Target, a response regulatory domain-containing protein from Herbaspirillum: MVQSQQLPRILIIDADLDAIETARFALWRSHLSCRIEWFDDAELANASLLTQALCQLRDQPTLILLDPRNFRGTEGYELLRTLCVYPQLAQIPLVLFTASPISSDFAAEQDNRIWYAAKPARPADYMELVTRCVQQRLKQPEMH

Starting binder, a 112-residue nanobody: EVQLVESGGGLVQAGGSLRLSCVASGIILLFGAVAWYRQPPGNERDWVATITNSKTNYADSVKGRFTVSRDNAKNTLYLQMNSLEPEDTATYYCWDLIFDIWGQGTLVTVSS

Predicted starting complex, target first:
């Protein structure tokens, strides 16, 4: 127990179950050494992340893939607020999916913590984006 | 209800200054990606500036004259417009890029 290592945790938060499954499949086929967890409910994700951090129940996720759209009311916004204002969570790297494509004026910009991306419409393109984001954060070569 | 409300527009002479505000209710602008756009009379909307968590970017036509800032305590984004020209006459909108929410706009008229 003391010498065991936890695999990096990749957390997917998305109201769209098809998008979750696409991302999970992309990571499974990439053979990256990571644990994949997900929520399709932003309120549950918010509560779980806060409880785990405040009660020190688990290590923080290595990366969160968040699409905050399409949740009920303001729940996606409240989750984003939690991830940005609570010190225990504010350092977790975040891929934040946006409603519109990033224009060329904006395409090369990247926050040191938050990566803004438009979610590709084609599942194959989305799988490639997910794999690239996770591989870069884990600094692992993609394996086939 | 989620809303963005712009204010601070008005009539100003060329060379003057205005500060526009974008206030959000039901959402938090300051932790996402927000842009200012403007629509000159009878024309399409033009991009003016974008602010993300820690970076800003400006259209070439406004660089050096316009500055975006934010006030976290008030959930407010500002557009400071200096050295205004008649070509800056437009309705100015703020836009939440993450959720695709537009404000109703505030009119700026710059007279020669």
């Amino acid at each position: 127990m003391v010498q065991s290592q936890q695999l990096p945790r990749i957390l997917i938060i998305d109201a769209d179950l098809d998008a979750i499954e696409t991302a999970r499949f992309a990571l499974w086929r990439s053979h990256l050494s990571c644990r994949i967890e997900w929520f399709d409910d932003a309120e549950l994700a918010n509560a779980s992340l806060l409880t785990q951090a405040l009660c020190q129940l688990r290590d923080q996720p290595t990366l969160i893939l968040l699409d905050p759209r399409n949740f009920r009311g303001t729940e996606g916004y409240e989750l984003l607020r939690t991830l940005c204002v609570y010190p225990q969570l504010a350092q977790i790297p975040l891929v934040l999916f946006t409603a519109s494509p990033i224009s060329s004026d904006f395409a090369a910009e990247q926050d040191n913590r938050i990566w803004y991306a438009a979610k590709p419409a084609r599942p194959a393109d989305y799988m490639e984006l997910v794999t690239r984001c996770v591989q870069q954060r884990l600094k692992q070569p993609e394996m086939h | 209800e989620v809303q963005l409300v712009e204010s601070g527009g008005g009539l100003v002479q060329a060379g003057g200054s205005l500060r526009l505000s974008c206030v959000a209710s039901g959402i938090i602008l300051l932790f996402g990606a927000v842009a200012w756009y403007r629509q000159p009379p009878g024309n399409e909307r033009d991009w003016v500036a974008t602010i993300t968590n820690s970076k800003t970017n400006y259209a070439d036509s406004v660089k050096g004259r316009f500055t975006v800032s934010r006030d976290n305590a008030k959930n407010t984004l500002y557009l400071q417009m200096n050295s205004l020209e008649p070509e800056d006459t437009a309705t100015y909108y703020c836009w939440d890029l993450i959720f695709d929410i537009w404000g109703q706009g505030t009119l700026v008229t710059v007279s020669s």

In the starting complex, the binder's CDR1 lay against a target helix bearing Tyr77, Arg81, Cys84 and Val85. CDR2 met target Phe106 and the strand residue Tyr116, while CDR3 reached target Leu96 and the loops carrying Pro68, Arg69, Ala99 and Ser100. Numbering is sequential along each chain and follows no antibody scheme. None of these binders was made or assayed, and all structures and outcomes were computed.

## Mutant 1: G26F and D100E

Binder Gly26, in CDR1, had no consistent target contact, and Asp100, in CDR3, rested against target Ala99. The mutant ranked worse than the starting design, which remained the current lead. No reliable binding pose emerged, so it was unclear whether the added aromatic ring or the longer acidic side chain was responsible.

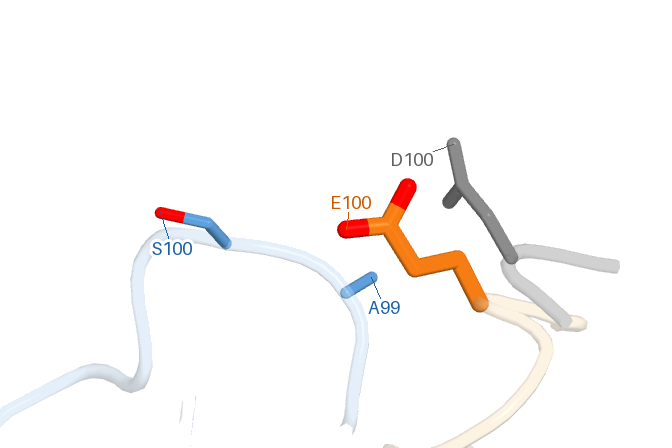
D100E near target Ala99 and Ser100, with the old side chain in gray, the new one in orange and target residues in blue. Throughout, dashed lines are the polar contacts of just the one model drawn; some don't hold up in repeat predictions, and the text doesn't count them.

## Mutant 2: L29R and T52K

Binder Leu29, in CDR1, did not regularly touch the target, whereas Thr52, in CDR2, lay against target Phe106 and Tyr116. Predicted affinity decreased sharply, and the pair was dropped. The mutant could not be placed with confidence. A long, charged lysine may have fitted poorly where a compact threonine met two aromatic rings, although Arg29 could also have contributed.

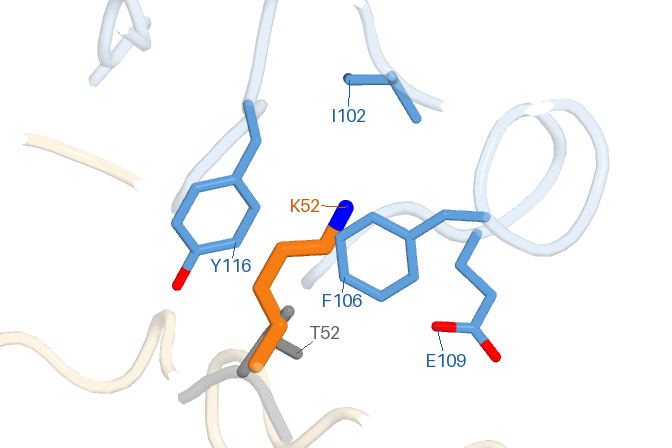
T52K laid onto the earlier design's pose, with target Ile102, Phe106, Glu109 and Tyr116.

## Mutant 3: T50S and I98F

Binder Thr50, in CDR2, touched target Phe106. Ile98, in CDR3, contacted target Leu96 and shared a backbone hydrogen bond with target Ala99. The ranking was essentially unchanged, and neither replacement was kept.

Ser50 still reached Phe106. Phe98 retained the isoleucine's interactions, added target Pro68, Arg69, Phe97, Thr98 and Tyr116, and hydrogen-bonded to Arg69 through its backbone. However, binder Ala33 and Thr52 lost Tyr116, and binder Phe99 lost Pro68. The larger ring may have gained its contacts at its neighbors' expense.

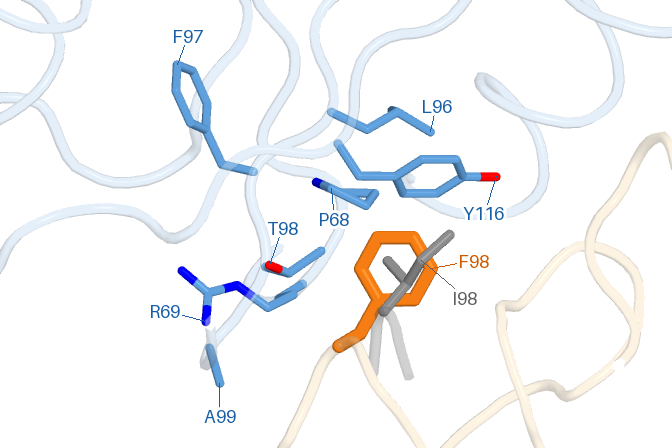
I98F among target Pro68, Arg69, Leu96, Phe97, Thr98, Ala99 and Tyr116.

## Mutant 4: G32V and L97I

Binder Gly32, in CDR1, only grazed target Tyr116, and Leu97, in CDR3, formed a backbone hydrogen bond with target Ala99. Predicted binding was stronger, and this mutant became the current lead.

Val32 settled against target Leu80 and Tyr116, and Ile97 against target Thr98, Ile102 and Phe106. Binder Leu29 also gained target Tyr77. Added burial of nonpolar surface probably outweighed the loss of the backbone bonds from binder positions 97 and 98 to Ala99, though the two replacements were not separated.

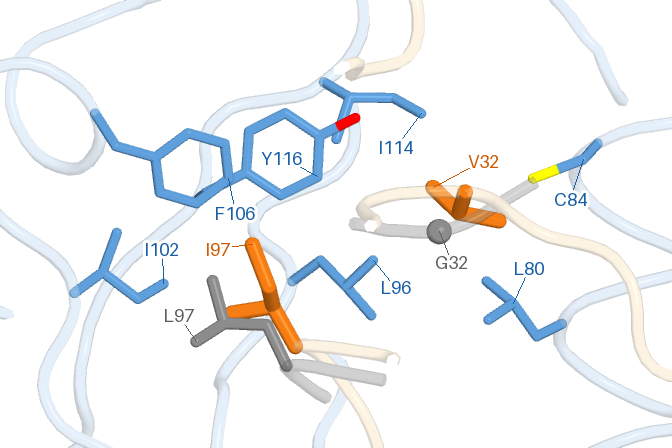
L97I and G32V with target Leu80, Cys84, Leu96, Ile102, Phe106, Ile114 and Tyr116.

## Mutant 5: I98K and F99K

In the current lead, CDR3 residue Ile98 contacted target Pro68, Leu96 and Tyr116, and its neighbor Phe99 contacted target Pro68, Arg69, Tyr77 and Leu80. The double replacement was computed to be highly unfavorable and was discarded. No trustworthy pose was obtained. Two lysines would bring positive charge into a largely hydrophobic patch beside target Arg69, a likely reason for the loss.

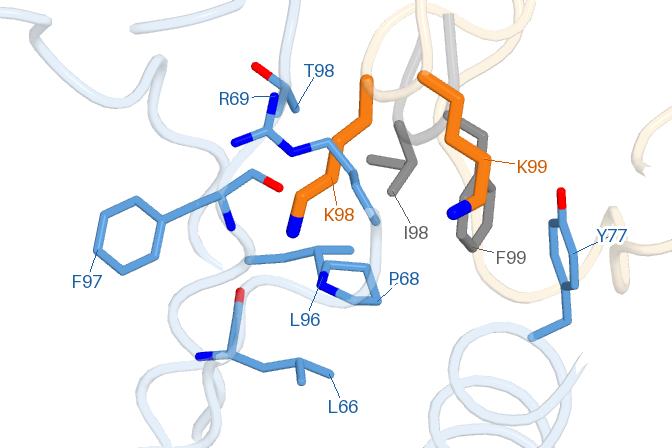
I98K and F99K laid onto the earlier design's pose, with target Leu66, Pro68, Arg69, Tyr77, Leu96, Phe97 and Thr98.

## Mutant 6: V32A and I101L

Binder Val32 sat against target Leu80 and Tyr116, while Ile101, in CDR3, only brushed target Tyr77. Predicted affinity stayed about level, so the current lead was retained. Ala32 gave up the valine's packing but made a backbone hydrogen bond to Tyr116, and Leu101 rested more fully on Tyr77. These gains may have offset the smaller side chain at position 32.

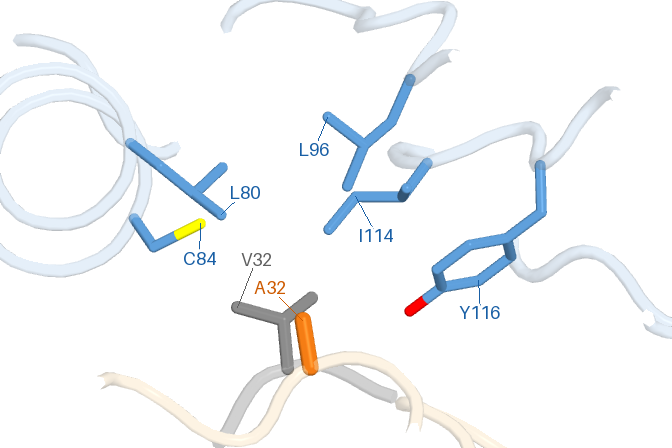
V32A beside target Leu80, Cys84, Leu96, Ile114 and Tyr116.

## Mutant 7: I28L and F99Y

The backbone of binder Ile28, in CDR1, hydrogen-bonded to target Arg81, and binder Phe99 lay among target Pro68, Arg69, Tyr77 and Leu80. The pair was computed to be roughly neutral and was not carried forward. Leu28 made only marginal contact with Arg81, while binder Ile98 regained its backbone bond to target Ala99. Tyr99 kept the phenylalanine's partners, suggesting that the site could accommodate an extra hydroxyl on the ring.

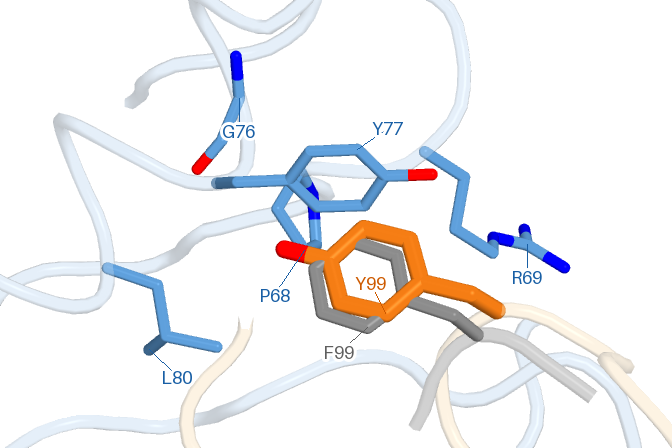
F99Y among target Pro68, Arg69, Gly76, Tyr77 and Leu80.

## Mutant 8: I27V and N53L

Binder Ile27, in CDR1, touched target Thr74 and Tyr77. Asn53, in CDR2, lay against target Ile114 and made a backbone hydrogen bond to target Tyr116. The mutant ranked better and took over as the current lead.

Val27 kept the same partners, whereas CDR2 found new ones. Leu53 contacted target Cys84, and its backbone bonded to target Asp111. Binder Thr52 and Ser54 also hydrogen-bonded to Asp111, and binder Lys55 to the backbone of target Gln110. Leucine's fit against the nonpolar cysteine may have positioned the loop for this polar network, although N53L was not examined alone.

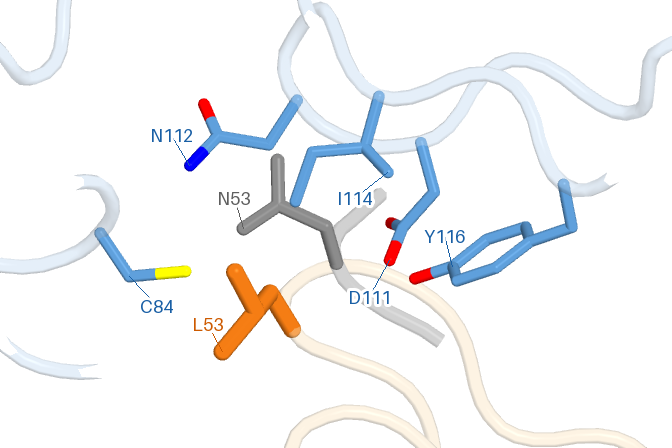
N53L with target Cys84, Asp111, Asn112, Ile114 and Tyr116.

## Mutant 9: S54G and K55G

Binder Ser54 bonded to target Asp111 through both backbone and side chain, and Lys55 bonded to the backbone of target Gln110. Predicted binding was about as strong as before, and the current lead stood.

Gly54 barely reached Gln110 and Asp111, Gly55 had no lasting contact, and binder Leu53 lost its bond to Asp111. Meanwhile, binder Val32 regained target Tyr116, and binder Ile97 formed a backbone bond with target Ala99. The lost hydrogen bonds were thus either worth little or compensated elsewhere.

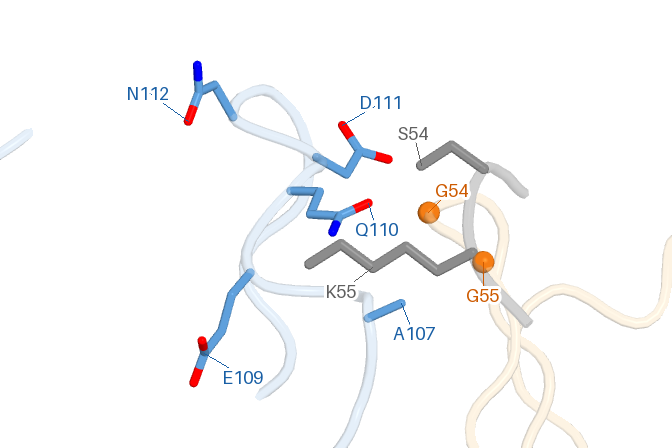
K55G and S54G near target Ala107, Glu109, Gln110, Asp111 and Asn112.

## Mutant 10: S54K and I97S

Binder Ser54 was hydrogen-bonded to target Asp111, and binder Ile97 lay against target Ile102. The mutant ranked far worse and was set aside.

Lys54 touched Asp111 without forming a salt bridge, and the bonds from binder Thr52 and Leu53 to Asp111 and from binder Lys55 to target Gln110 disappeared. Ser97 made a backbone bond with target Ala99 but lost Ile102. Crowding at position 54 and the removal of a hydrophobic contact at position 97 were both plausible causes.

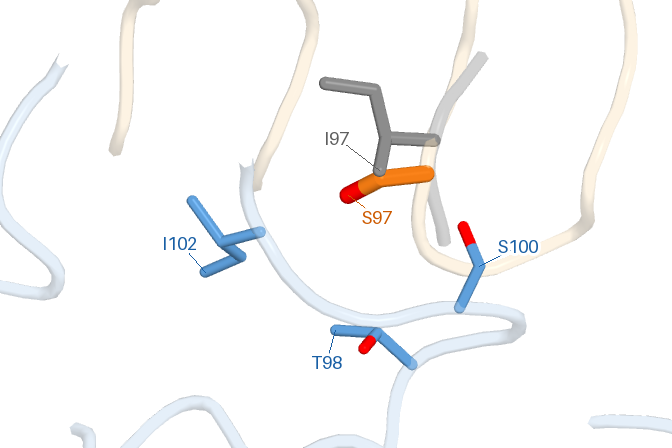
I97S beside target Thr98, Ser100 and Ile102.

## Mutant 11: L53F and F99V

Binder Leu53 contacted target Cys84 and bonded through its backbone to target Asp111. Binder Phe99 was surrounded by target Pro68, Gly76, Tyr77 and Leu80. A large decrease in predicted affinity followed, leaving the current lead in place.

Phe53 took up the partners of the original asparagine, target Ile114 and Tyr116. Val99 reached only Tyr77, and binder Val2 and Ile101 lost contact with that tyrosine. Valine was probably too small to fill the space left by the ring, and the shift at position 53 may have added to the cost.

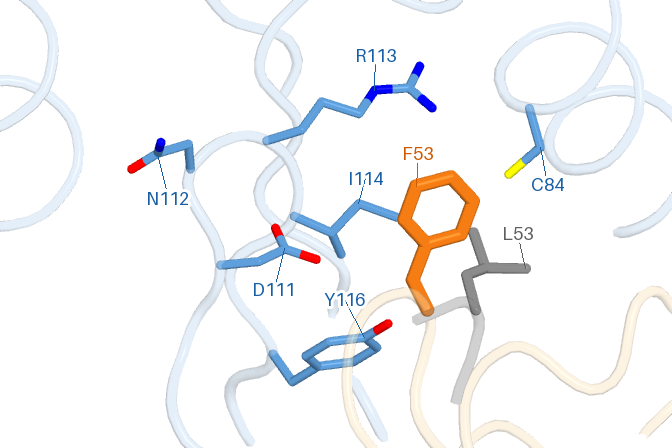
L53F with target Cys84, Asp111, Asn112, Arg113, Ile114 and Tyr116.

## Mutant 12: G26D and N57D

Binder Gly26 skimmed target Thr74, and Asn57, in CDR2, had no persistent target contact. These replacements were computed to be favorable, and the mutant became the current lead.

Asp26 still scarcely touched Thr74, while Asp57 came to rest on target Phe106. CDR1 rearranged: binder Val27 exchanged its contacts with target Thr74 and Tyr77 for a backbone bond to target Arg81, and binder Ile28 picked up both. Neither aspartate formed a salt bridge, and the contacts did not clearly explain the gain.

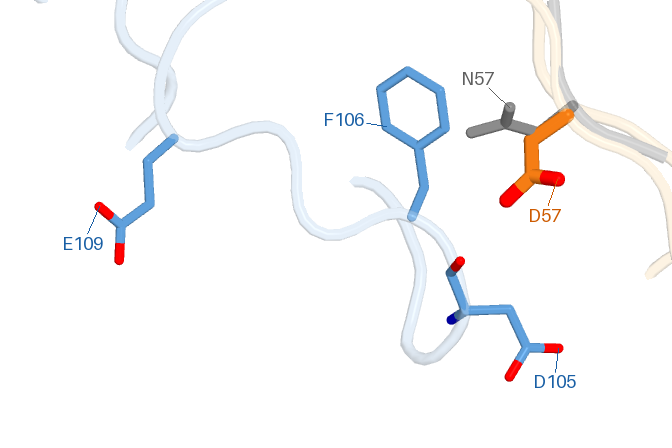
N57D near target Asp105, Phe106 and Glu109.

## Mutant 13: S54H and D100V

Binder Ser54 hydrogen-bonded to target Asp111, while binder Asp100 had only glancing contact with target Ala99. Predicted binding was much weaker, and both replacements were rejected.

His54 leaned on Asp111 without the serine's bonds, and binder Thr52 lost its own bond to that residue. Val100 remained at the margin, near target Arg69 and Ala99. The resemblance to mutant 10 suggested that a large residue at position 54 disturbed the loop, though removing the charge at position 100 could also have mattered.

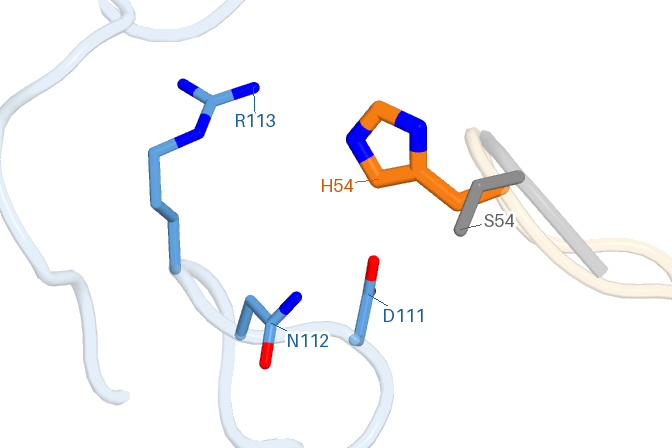
S54H beside target Asp111, Asn112 and Arg113.

## Mutant 14: V27I and F99Y

The backbone of binder Val27 bonded to target Arg81, and binder Phe99 contacted target Pro68, Arg69, Gly76, Tyr77 and Leu80. The mutant ranked alongside the current lead and did not displace it. Ile27 preserved the backbone bond, and Tyr99 kept Pro68, Tyr77 and Leu80. The apparent tolerance of isoleucine at position 27 hinted that the gain in mutant 8 owed more to N53L.

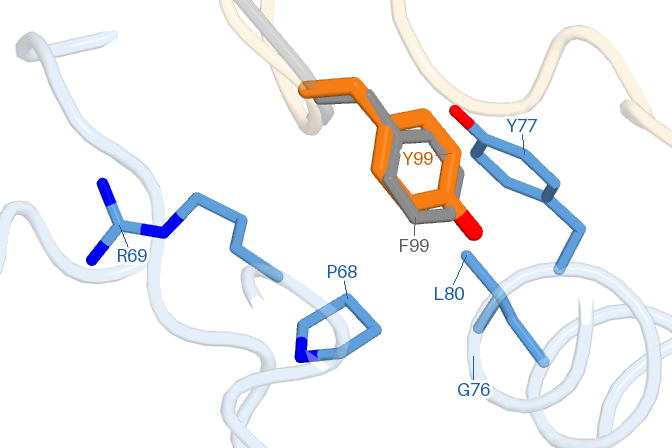
F99Y with target Pro68, Arg69, Gly76, Tyr77 and Leu80.

## Mutant 15: T52V and S54K

Binder Thr52 lay against target Phe106 and Tyr116, and both it and Ser54 hydrogen-bonded to target Asp111. Predicted affinity decreased steeply, so the pair was not adopted.

Val52 kept the aromatic contacts and added target Gln110, but lacked a hydroxyl for Asp111. Lys54 had no stable contact, and binder Val27 lost its bond to target Arg81. As in mutants 10 and 13, a large side chain at position 54 coincided with loss of the bond from position 52 to Asp111, and either could have contributed.

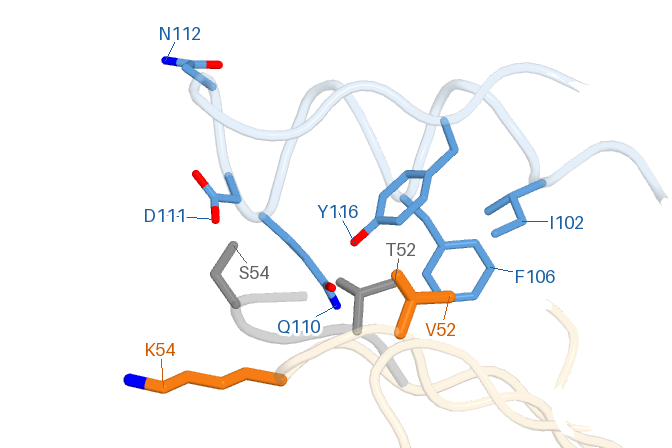
T52V and S54K with target Ile102, Phe106, Gln110, Asp111, Asn112 and Tyr116.

## Final design and interface preferences

The best design overall was mutant 12, carrying G26D, I27V, G32V, N53L, N57D and L97I. It ranked far better than the starting design, and its interface was predicted with confidence.

Final sequence: EVQLVESGGGLVQAGGSLRLSCVASDVILLFVAVAWYRQPPGNERDWVATITLSKTDYADSVKGRFTVSRDNAKNTLYLQMNSLEPEDTATYYCWDIIFDIWGQGTLVTVSS

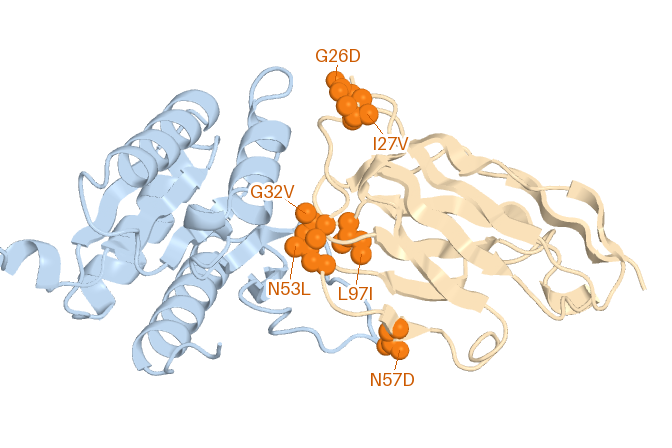
The whole final complex, with the target in pale blue, the binder in pale orange and side chains that differ from the start as orange spheres.

The predictions favored a hydrophobic CDR3, with isoleucine at position 97 against target Ile102, isoleucine or phenylalanine at 98 against target Leu96, and phenylalanine or tyrosine at 99 among target Pro68, Tyr77 and Leu80. In CDR1, they favored nonpolar residues at 27 to 30 along the target helix bearing Tyr77 and Arg81, and valine or alanine at 32 beside target Tyr116.

In CDR2, the preferred arrangement was threonine at 52, bridging target Phe106, Tyr116 and Asp111, leucine at 53 against target Cys84, and a small residue, serine or glycine, at 54. Aspartates at 26 and 57 were favorable together for unclear reasons, and both mutants that replaced binder Asp100 ranked worse.

Because replacements came in pairs, these preferences were inferences. The predictions argued most strongly against bulky side chains at binder position 54, charge at 98 and 99, loss of the ring at 99, loss of the hydrophobic side chain at 97, and replacement of Thr52 with lysine or valine.